Interviewer: The target is the putative HTH-type transcriptional regulator YusO from Planctomycetota.

Target sequence: MSPNKKSEPTQDPRPLQQELKKKAPFTSPHQEAVLNVLRTSDQFQNRFCRLLRKYGLTGSQYNVLRILRGEGKPLPSLEIADRMIQVVPAITGLIDRLEKQGFVSRDRSTVDRRVVNVAITNKGLDVLEPLDRPVETLHKQLLKHLDRSELSQLNHLLEKARSRLDAADD

Starting minibinder: MKLLEELLKAKSTKEAWRIGIEINSIVANELNSAEIAKALIKEAEEYLEKAKALPESEVNSAIIEAYHSVIRELKEKRAKLLQ

Folding the sequences together gives this model.
């Protein structure tokens, strides 16, 4: 078989076992699926990390600013933490760094001093604006080889996979 | 409401988000009538439909999202006023 231009434009998905050069089979289809999700998440996060670093932001910082902008009002820090894509071990430290950079402002409630409200500033809106197009482009590039039906199925299966995890805490 | 019309005319994504935030502040701090909230919801939904008819762009997408944020805040406020 000749390595030519046709072989370069098309790439069949490789099984995870082959990518890892794993000699033994996975112990279950459940193990294989979990490891695929973890590997895919790591690759996506690395791509977003490289993009966001150009604008001086971490992924978590970007996520906070997007939550605040999208909600359109101040939020308590614990509510921000609940809405994060990834768990943040110390939401207070994340908010501290954003405030130091001028991207958010913090105000302790006069009604309940235990509540700290966090609001996006104009500077926070400024840092997000040039990122909107590059971030949207990256989302599309990462998954452009999946059609609409495949994207819908992927979303459904990931949501189904998470549906029983919260019940274990009750 | 004048700000709802101004949101439709926003010329940048930042302006759209800022106007949406300003409207939400007014709703949270100054709106005291469930009937007025209902009227504002209807007005905001009409503007949203106008925004959806605009050509696709980053600015117009931000305008649409800002209207969704405003409608969400108005509905939440109305629900609280009816309790």
């Amino acid at each position: 078989m000749s390595p030519n231009k046709k072989s370069e434009p098309t790439q069949d998905p490789r099984p995870l076992q082959q990518e890892l050069k794993k000699k033994a089979p996975f112990t279950s289809p459940h193990q294989e699926a979990v490891l695929n999700v973890l590997r895919t998440s790591d690759q996506f996060q690395n791509r977003f990390c490289r993009l966001l670093r150009k604008y001086g932001l971490t992924g978590s910082q970007y996520n906070v600013l997007r939550i605040l902008r999208g909600e359109g009002k101040p939020l308590p820090s614990l509510e921000i933490a609940d809405r994060m894509i990834q768990v943040v071990p110390a939401i207070t430290g994340l908010i501290d760094r954003l405030e130091k950079q001028g991207f958010v402002s913090r105000d302790r409630s006069t009604v309940d001093r235990r509540v700290v409200n966090v609001a996006i500033t104009n500077k926070g809106l400024d840092v997000l604006e040039p990122l909107d197009r590059p971030v949207e482009t990256l989302h599309k590039q990462l998954l452009k080889h999946l059609d609409r039906s495949e994207l819908s199925q992927l979303n459904h299966l990931l949501e189904k996979a998470r549906s029983r995890l919260d019940a274990a805490d009750d | 409401m004048k700000l709802l019309e101004e949101l439709l005319k926003a010329k940048s994504t930042k302006e759209a988000w800022r106007i949406g935030i300003e409207i939400n502040s007014i709703v949270a701090n100054e709106l005291n009538s469930a009937e007025i909230a209902k009227a504002l919801i209807k007005e905001a939904e009409e503007y949203l439909e106008k925004a959806k008819a605009l050509p696709e762009s980053e600015v117009n997408s931000a305008i649409i999202e800002a209207y969704h944020s405003v409608i969400r805040e108005l509905k939440e406020k109305r629900a609280k006023l009816l309790q």

Designer: All the structures and binding outcomes here are computed predictions, and none has been measured.

Interviewer: The first mutant is T13Y/R18Q. Binder T13 grazes target E129 and D132, while R18, also on helix 2, grazes target N122 and L125. Should this pair be avoided?

Designer: Yes, predicted binding drops, so the starting design stays. The mutant has no reliable placement on the target, and such faint original contacts don't explain the loss.

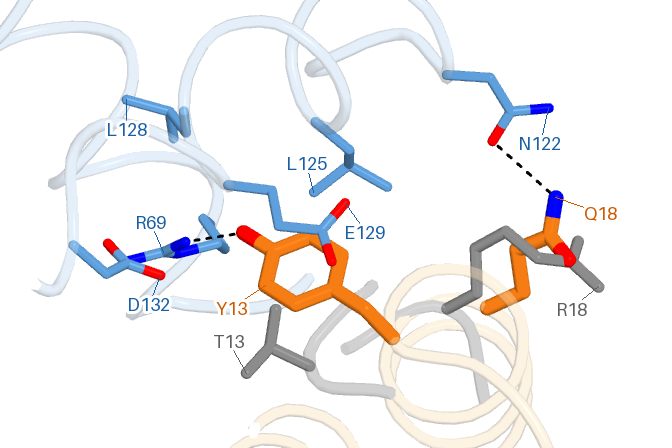
T13Y/R18Q, with old side chains in gray, new ones in orange, and target residues including N122, L125, E129 and D132 in blue. Only one of the repeated predictions is pictured each time, with dashes for its possible hydrogen bonds; the text follows the consensus of the predictions, so the two can differ.

Interviewer: E58H/R72H changes helix 4. Binder E58 forms a salt bridge with target R133; binder R72 forms one with target E71 and hydrogen-bonds to the G70 backbone. Is the effect on affinity positive, negative or null?

Designer: Negative, by prediction, with no convincing bound arrangement. Histidine is mostly uncharged at neutral pH, so it probably sustains neither salt bridge.

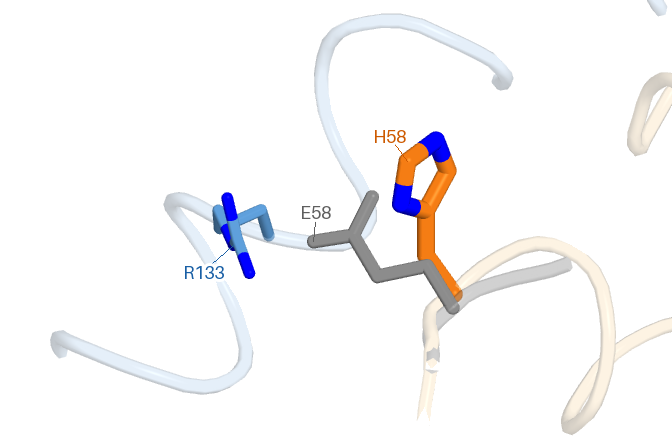
E58H beside target R133.

Interviewer: In W17Y/E58L, the old W17 rests against target R69 and G70, and E58 pairs with target R133. Would this mutant be preferred over the starting design?

Designer: Yes, it is predicted to bind better, and both substitutions carry forward. Y17 keeps the contact with target R69, L58 lies against target D132, R133 and E136, and binder K14 gains packing with target L125. Charged side chains have nonpolar stems, and covering those with leucine may outweigh the lost salt bridge, though tyrosine could also contribute.

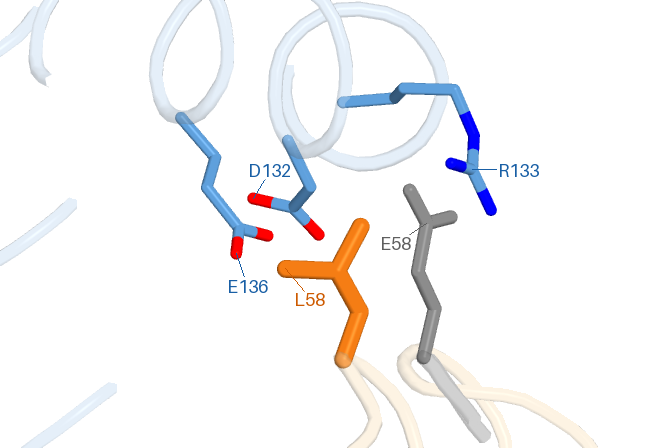
E58L with target D132, R133 and E136.

Interviewer: For Y17A/E65D, binder Y17 leans on target R69, and E65, on helix 4, just brushes target G70. Briefly, how does the pair change binding?

Designer: It erodes predicted binding. A17 still touches target R69, while D65 makes no lasting contact. Alanine probably covers less of the arginine than a ring does, and aspartate has less reach than glutamate.

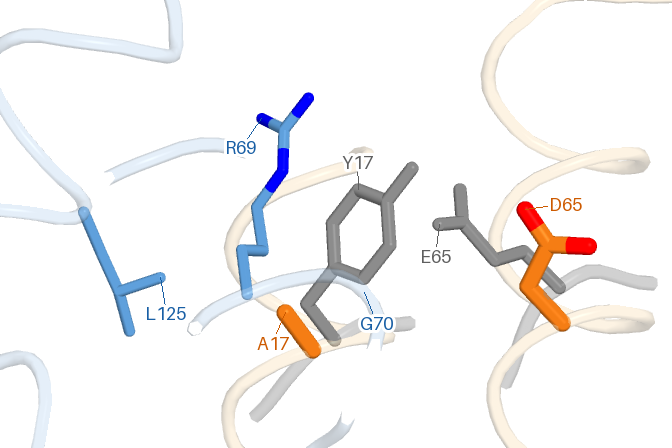
Y17A/E65D near target R69, G70 and L125.

Interviewer: Take K14A/Y17V. Binder K14 lies along target L125 and E129 and forms a salt bridge with D126; Y17 meets target R69. How does this stack up against the best design so far?

Designer: Far behind on predicted binding, without a dependable bound structure. Alanine has neither lysine's charge nor its long stem, and valine lacks tyrosine's flat face. Either loss could be responsible.

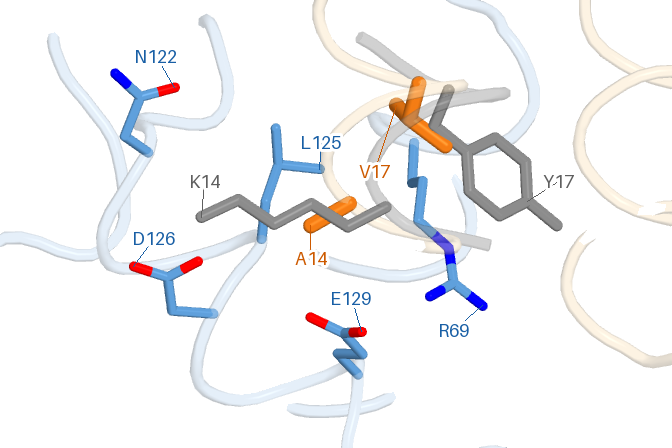
K14A/Y17V with target R69, L125, D126 and E129.

Interviewer: Y17R/I21F replaces the tyrosine on target R69 and the helix 2 isoleucine against target G72. Should it be avoided?

Designer: Yes, modelled binding drops sharply, and the mutant's position is uncertain. Arginine might repel target R69, while phenylalanine may be too bulky beside the target's loop.

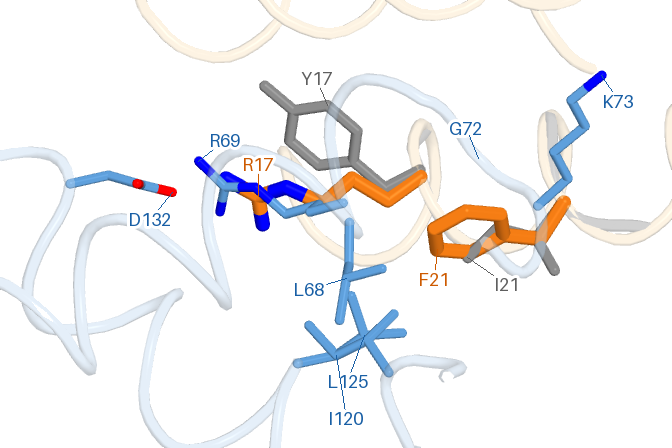
Y17R/I21F laid onto the earlier design's pose, near target R69, G72, I120 and L125.

Interviewer: With N24S/E76K, the old N24 on helix 2 hydrogen-bonds to the target's G72 backbone, and E76 on helix 4 forms a salt bridge with target K73. Is the effect positive, negative or null?

Designer: Strongly negative in the prediction, and no clear complex emerges. Serine may be too short to reach the backbone, and lysine would turn attraction to target K73 into repulsion.

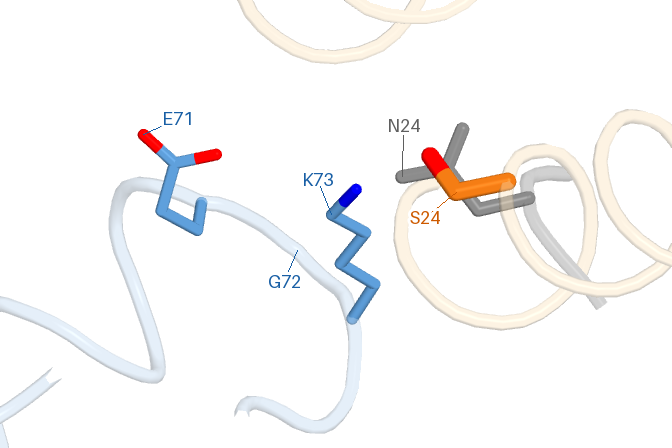
N24S beside target E71, G72 and K73.

Interviewer: S12H/N24S changes that same asparagine along with S12, a binder loop residue that skims target E129. Would it be preferred over the best design so far?

Designer: No, it is expected to bind far worse, and it can't be placed reliably. N24S is common to this mutant and the previous one, which suggests the backbone hydrogen bond matters, although neither tests it alone.

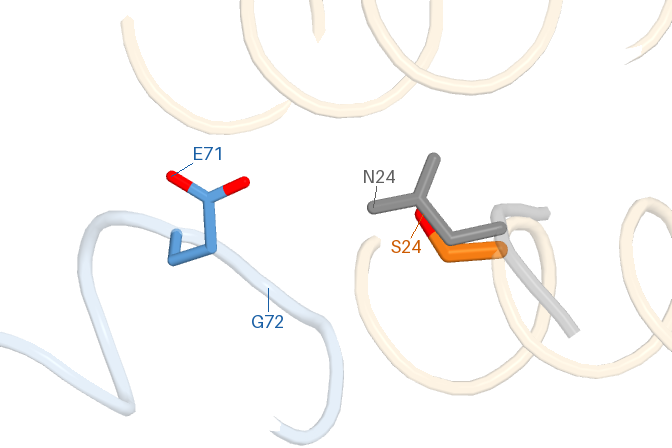
N24S with target E71 and G72.

Interviewer: In S12N/E73T, S12 again skims target E129, and binder E73, on helix 4, has a salt bridge with target K73. What happens to binding?

Designer: Predicted binding improves, and both substitutions are kept. N12 still only skims target E129. T73 hydrogen-bonds to target K73 and packs against it, although binder R72 now sits near that lysine's like charge. A close polar fit may serve better here than a flexible salt bridge, but N12's share is unknown.

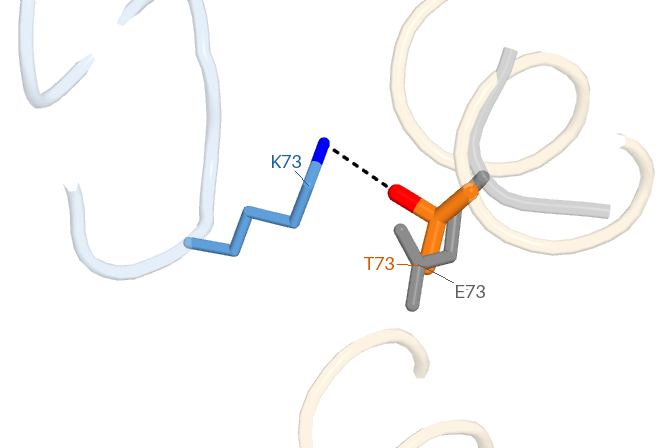
Binder E73T beside target K73.

Interviewer: E65D/S69D alters helix 4, where E65 now rests on target G70 and S69 hydrogen-bonds to the target's E71 backbone. How does it compare with the best design so far?

Designer: It falls far behind in computed binding, with no trustworthy placement. D69 would lose serine's hydroxyl and bring negative charge toward target E71, while D65 may fall short of target G70.

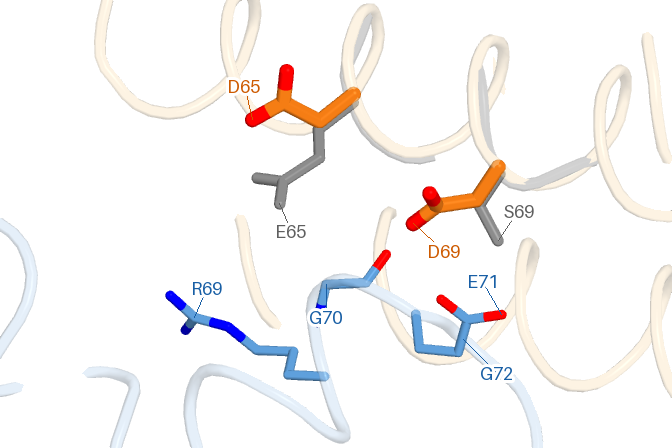
E65D/S69D laid onto the earlier design's pose, beside target R69, G70, E71 and G72.

Interviewer: Consider R18T/A28L on helix 2. R18 brushes target N122 and L125, and A28 has no consistent target contact. Should this pair be avoided?

Designer: No, it boosts predicted binding and becomes the best design so far. L28 reaches target K73, T18 grazes target L125, and binder K14 gains a hydrogen bond to target N122. Leucine plausibly covers the stem of target K73, while the smaller threonine may give binder K14 room to settle.

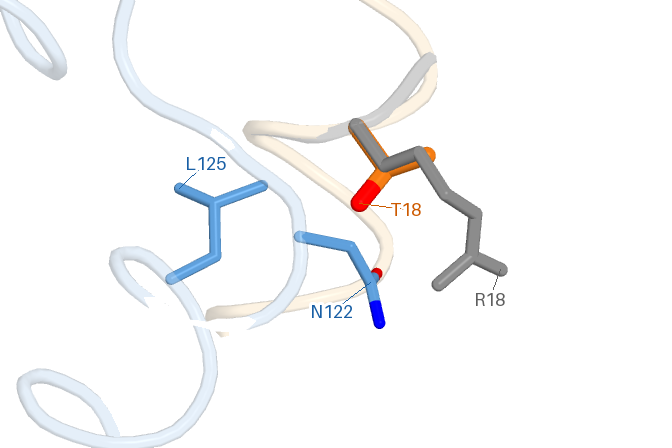
R18T near target N122 and L125.

Interviewer: For N12D/L58E, N12 lightly touches target E129, and L58 lies across target D132, R133 and E136. Is the effect on affinity positive, negative or null?

Designer: Negative, by a wide predicted margin. D12 puts like charge near target E129. E58 regains its salt bridge with target R133 but leaves D132 and E136, and binder K14 and I21 both lose their packing with target L125. Repulsion and reduced packing are both plausible causes.

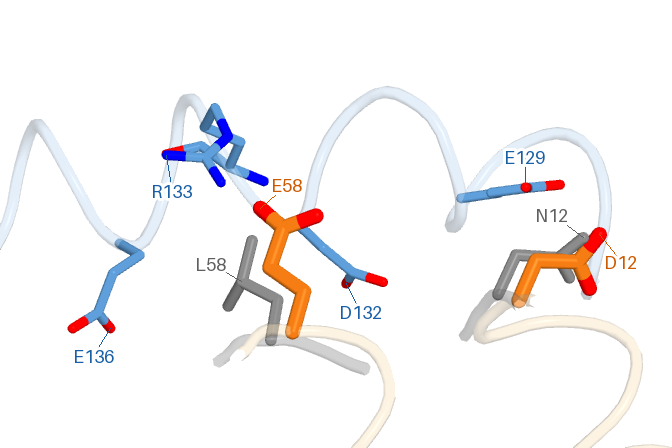
N12D/L58E with target E129, D132, R133 and E136.

Interviewer: K14R/S69D replaces the lysine engaging target N122, L125, D126 and E129, and the serine bonded to the target's E71 backbone. Would this mutant be preferred?

Designer: No, the best design so far is predicted to bind much better. The mutant's contacts are unresolved. Arginine preserves the charge, so suspicion falls on D69, present in an earlier large loss, but arginine's broader tip might also fit poorly.

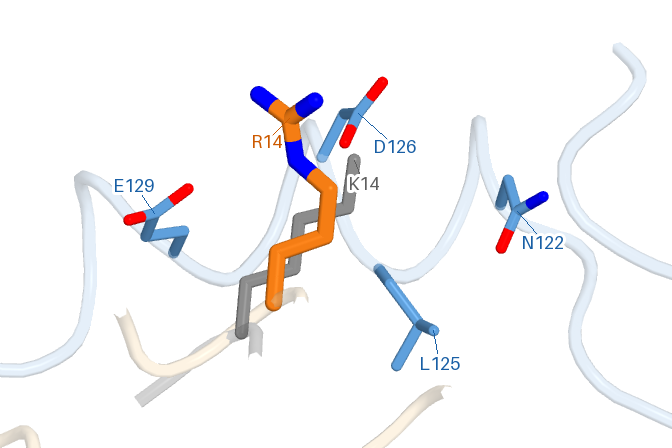
K14R among target N122, L125, D126 and E129.

Interviewer: In T18R/I21Y, T18 grazes target L125, while I21 sits against target G72 and L125. How does the pair change binding?

Designer: It erodes modelled binding severely. R18 holds no steady contact. Y21 hydrogen-bonds to the target's L68 backbone and touches G72, K73 and I120, but neither it nor binder K14 packs against target L125 now. Since earlier designs accommodate R18, the large ring may be disturbing the fit despite its new contacts.

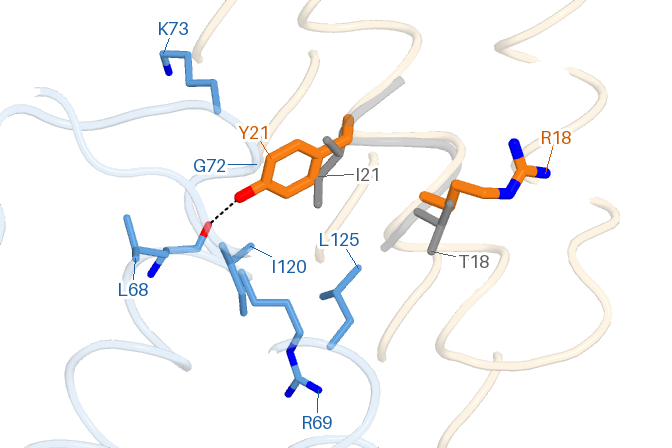
T18R/I21Y with target L68, G72, K73, I120 and L125.

Interviewer: K14D/Y17D changes the lysine paired with target D126 and the tyrosine against target R69. Where does it stand against the best design so far?

Designer: Far behind, according to the prediction, with no credible bound arrangement. D14 would face the acidic target residues D126 and E129. D17 might attract target R69, but it gives up the ring's packing surface.

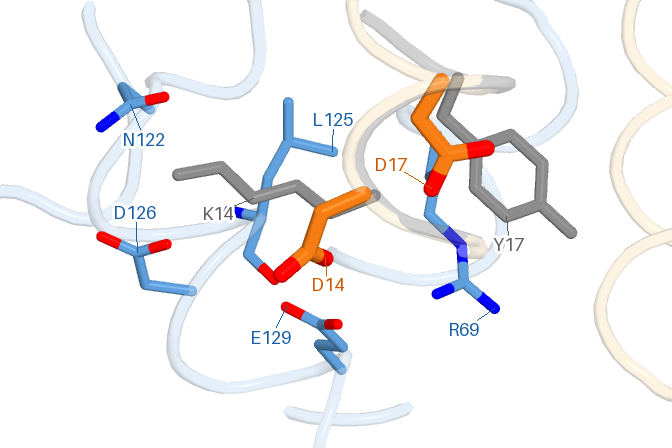
K14D/Y17D laid onto the earlier design's pose, near target R69, L125, D126 and E129.

Interviewer: With I21V/N24Y, the old I21 contacts target G72 and L125, and N24 bonds to that glycine's backbone. Should these substitutions be avoided?

Designer: Yes, as a pair they cut expected binding steeply and leave the binder's placement uncertain. Valine may not span the gap that isoleucine fills, and tyrosine is probably too long to reproduce asparagine's hydrogen bond.

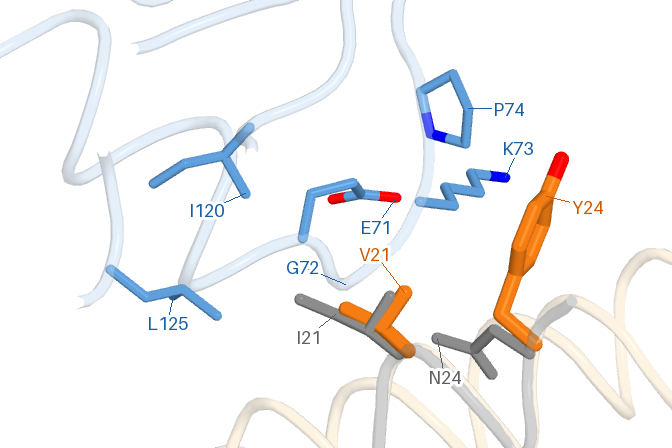
I21V/N24Y near target E71, G72, K73 and L125.

Interviewer: Y17F/N24D alters the tyrosine on target R69 and the asparagine bonded to target G72. Is the effect positive, negative or null?

Designer: Strongly negative for predicted affinity, with no well-defined complex. The shapes hardly change, but aspartate cannot donate a hydrogen bond as asparagine does, and it adds negative charge near target E71. That could explain the loss, though tyrosine's missing hydroxyl may matter too.

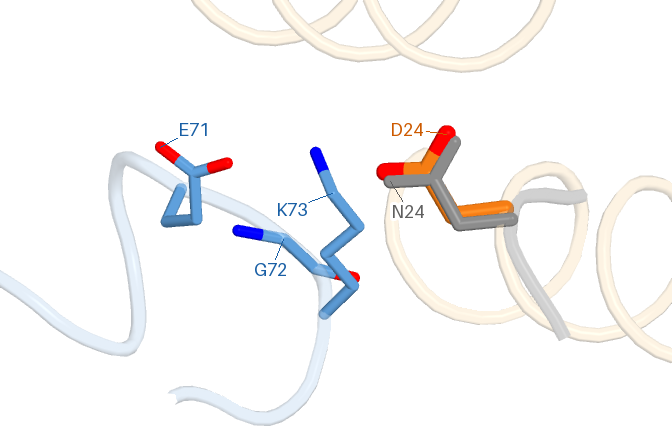
N24D beside target E71, G72 and K73.

Interviewer: In T13R/T73D, binder T13 now hydrogen-bonds to target D132, and binder T73 rests against target K73. Would this be preferred over the best design so far?

Designer: No, its computed binding is far weaker. R13 forms a salt bridge with target D132, D73 forms one with target K73, and binder K14 gains a backbone hydrogen bond with target E129. However, R13 approaches target R69 and D73 approaches target E71, both like charges, and binder L58 loses target D132. Those costs may outweigh the gains, even with binder E76 no longer near target E71.

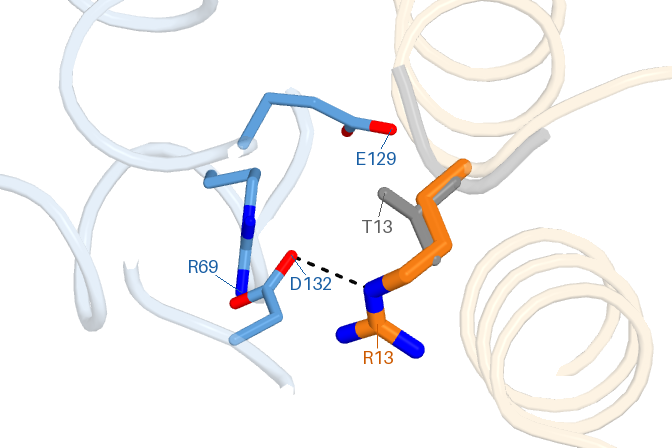
T13R with target R69, E129 and D132.

Interviewer: Which design is best overall?

Designer: The one carrying S12N/W17Y/R18T/A28L/E58L/E73T. It has a confidently modelled interface and is predicted to bind far better than the start.

Final sequence: MKLLEELLKAKNTKEAYTIGIEINSIVLNELNSAEIAKALIKEAEEYLEKAKALPESLVNSAIIEAYHSVIRTLKEKRAKLLQ

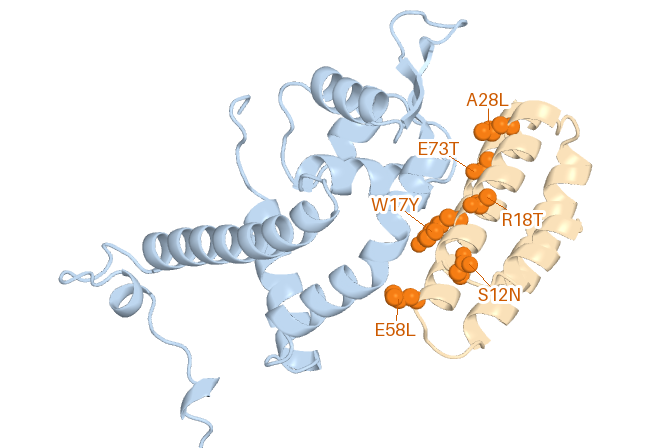
The whole final complex, with the target in pale blue, the binder in pale orange, and side chains that differ from the start as orange spheres.

Interviewer: What does this target want from a binder?

Designer: The predictions favor packing against its charged side chains, combined with hydrogen bonds to its backbone from G70 to G72. All the substitutions come in pairs, so preferences at single positions are inferences.

On binder helix 2, they favor a small hydroxyl at 13 for target D132, and lysine at 14 to engage target N122, L125, D126 and E129. Tyrosine at 17 suits target R69, and isoleucine at 21 spans target G72 and L125. Asparagine's neutral amide at 24 bonds to the target backbone, while leucine at 28 reaches target K73.

On binder helix 4, they favor leucine at 58 across target D132, R133 and E136, and threonine at 73 against target K73. Binder E65 rests on target G70, binder S69 and R72 supply hydrogen bonds to the target backbone, and binder R72 and E76 pair with target E71 and K73, respectively.

The predictions disfavor mutants that shrink binder positions 14 or 17, put an aromatic ring at 21, replace N24, or add acids at 12, 14, 58, 69 or 73. The target's positive and negative residues lie close together, so a new salt bridge can bring repulsion with it, and a well-fitting uncharged side chain often fares better in predicted binding.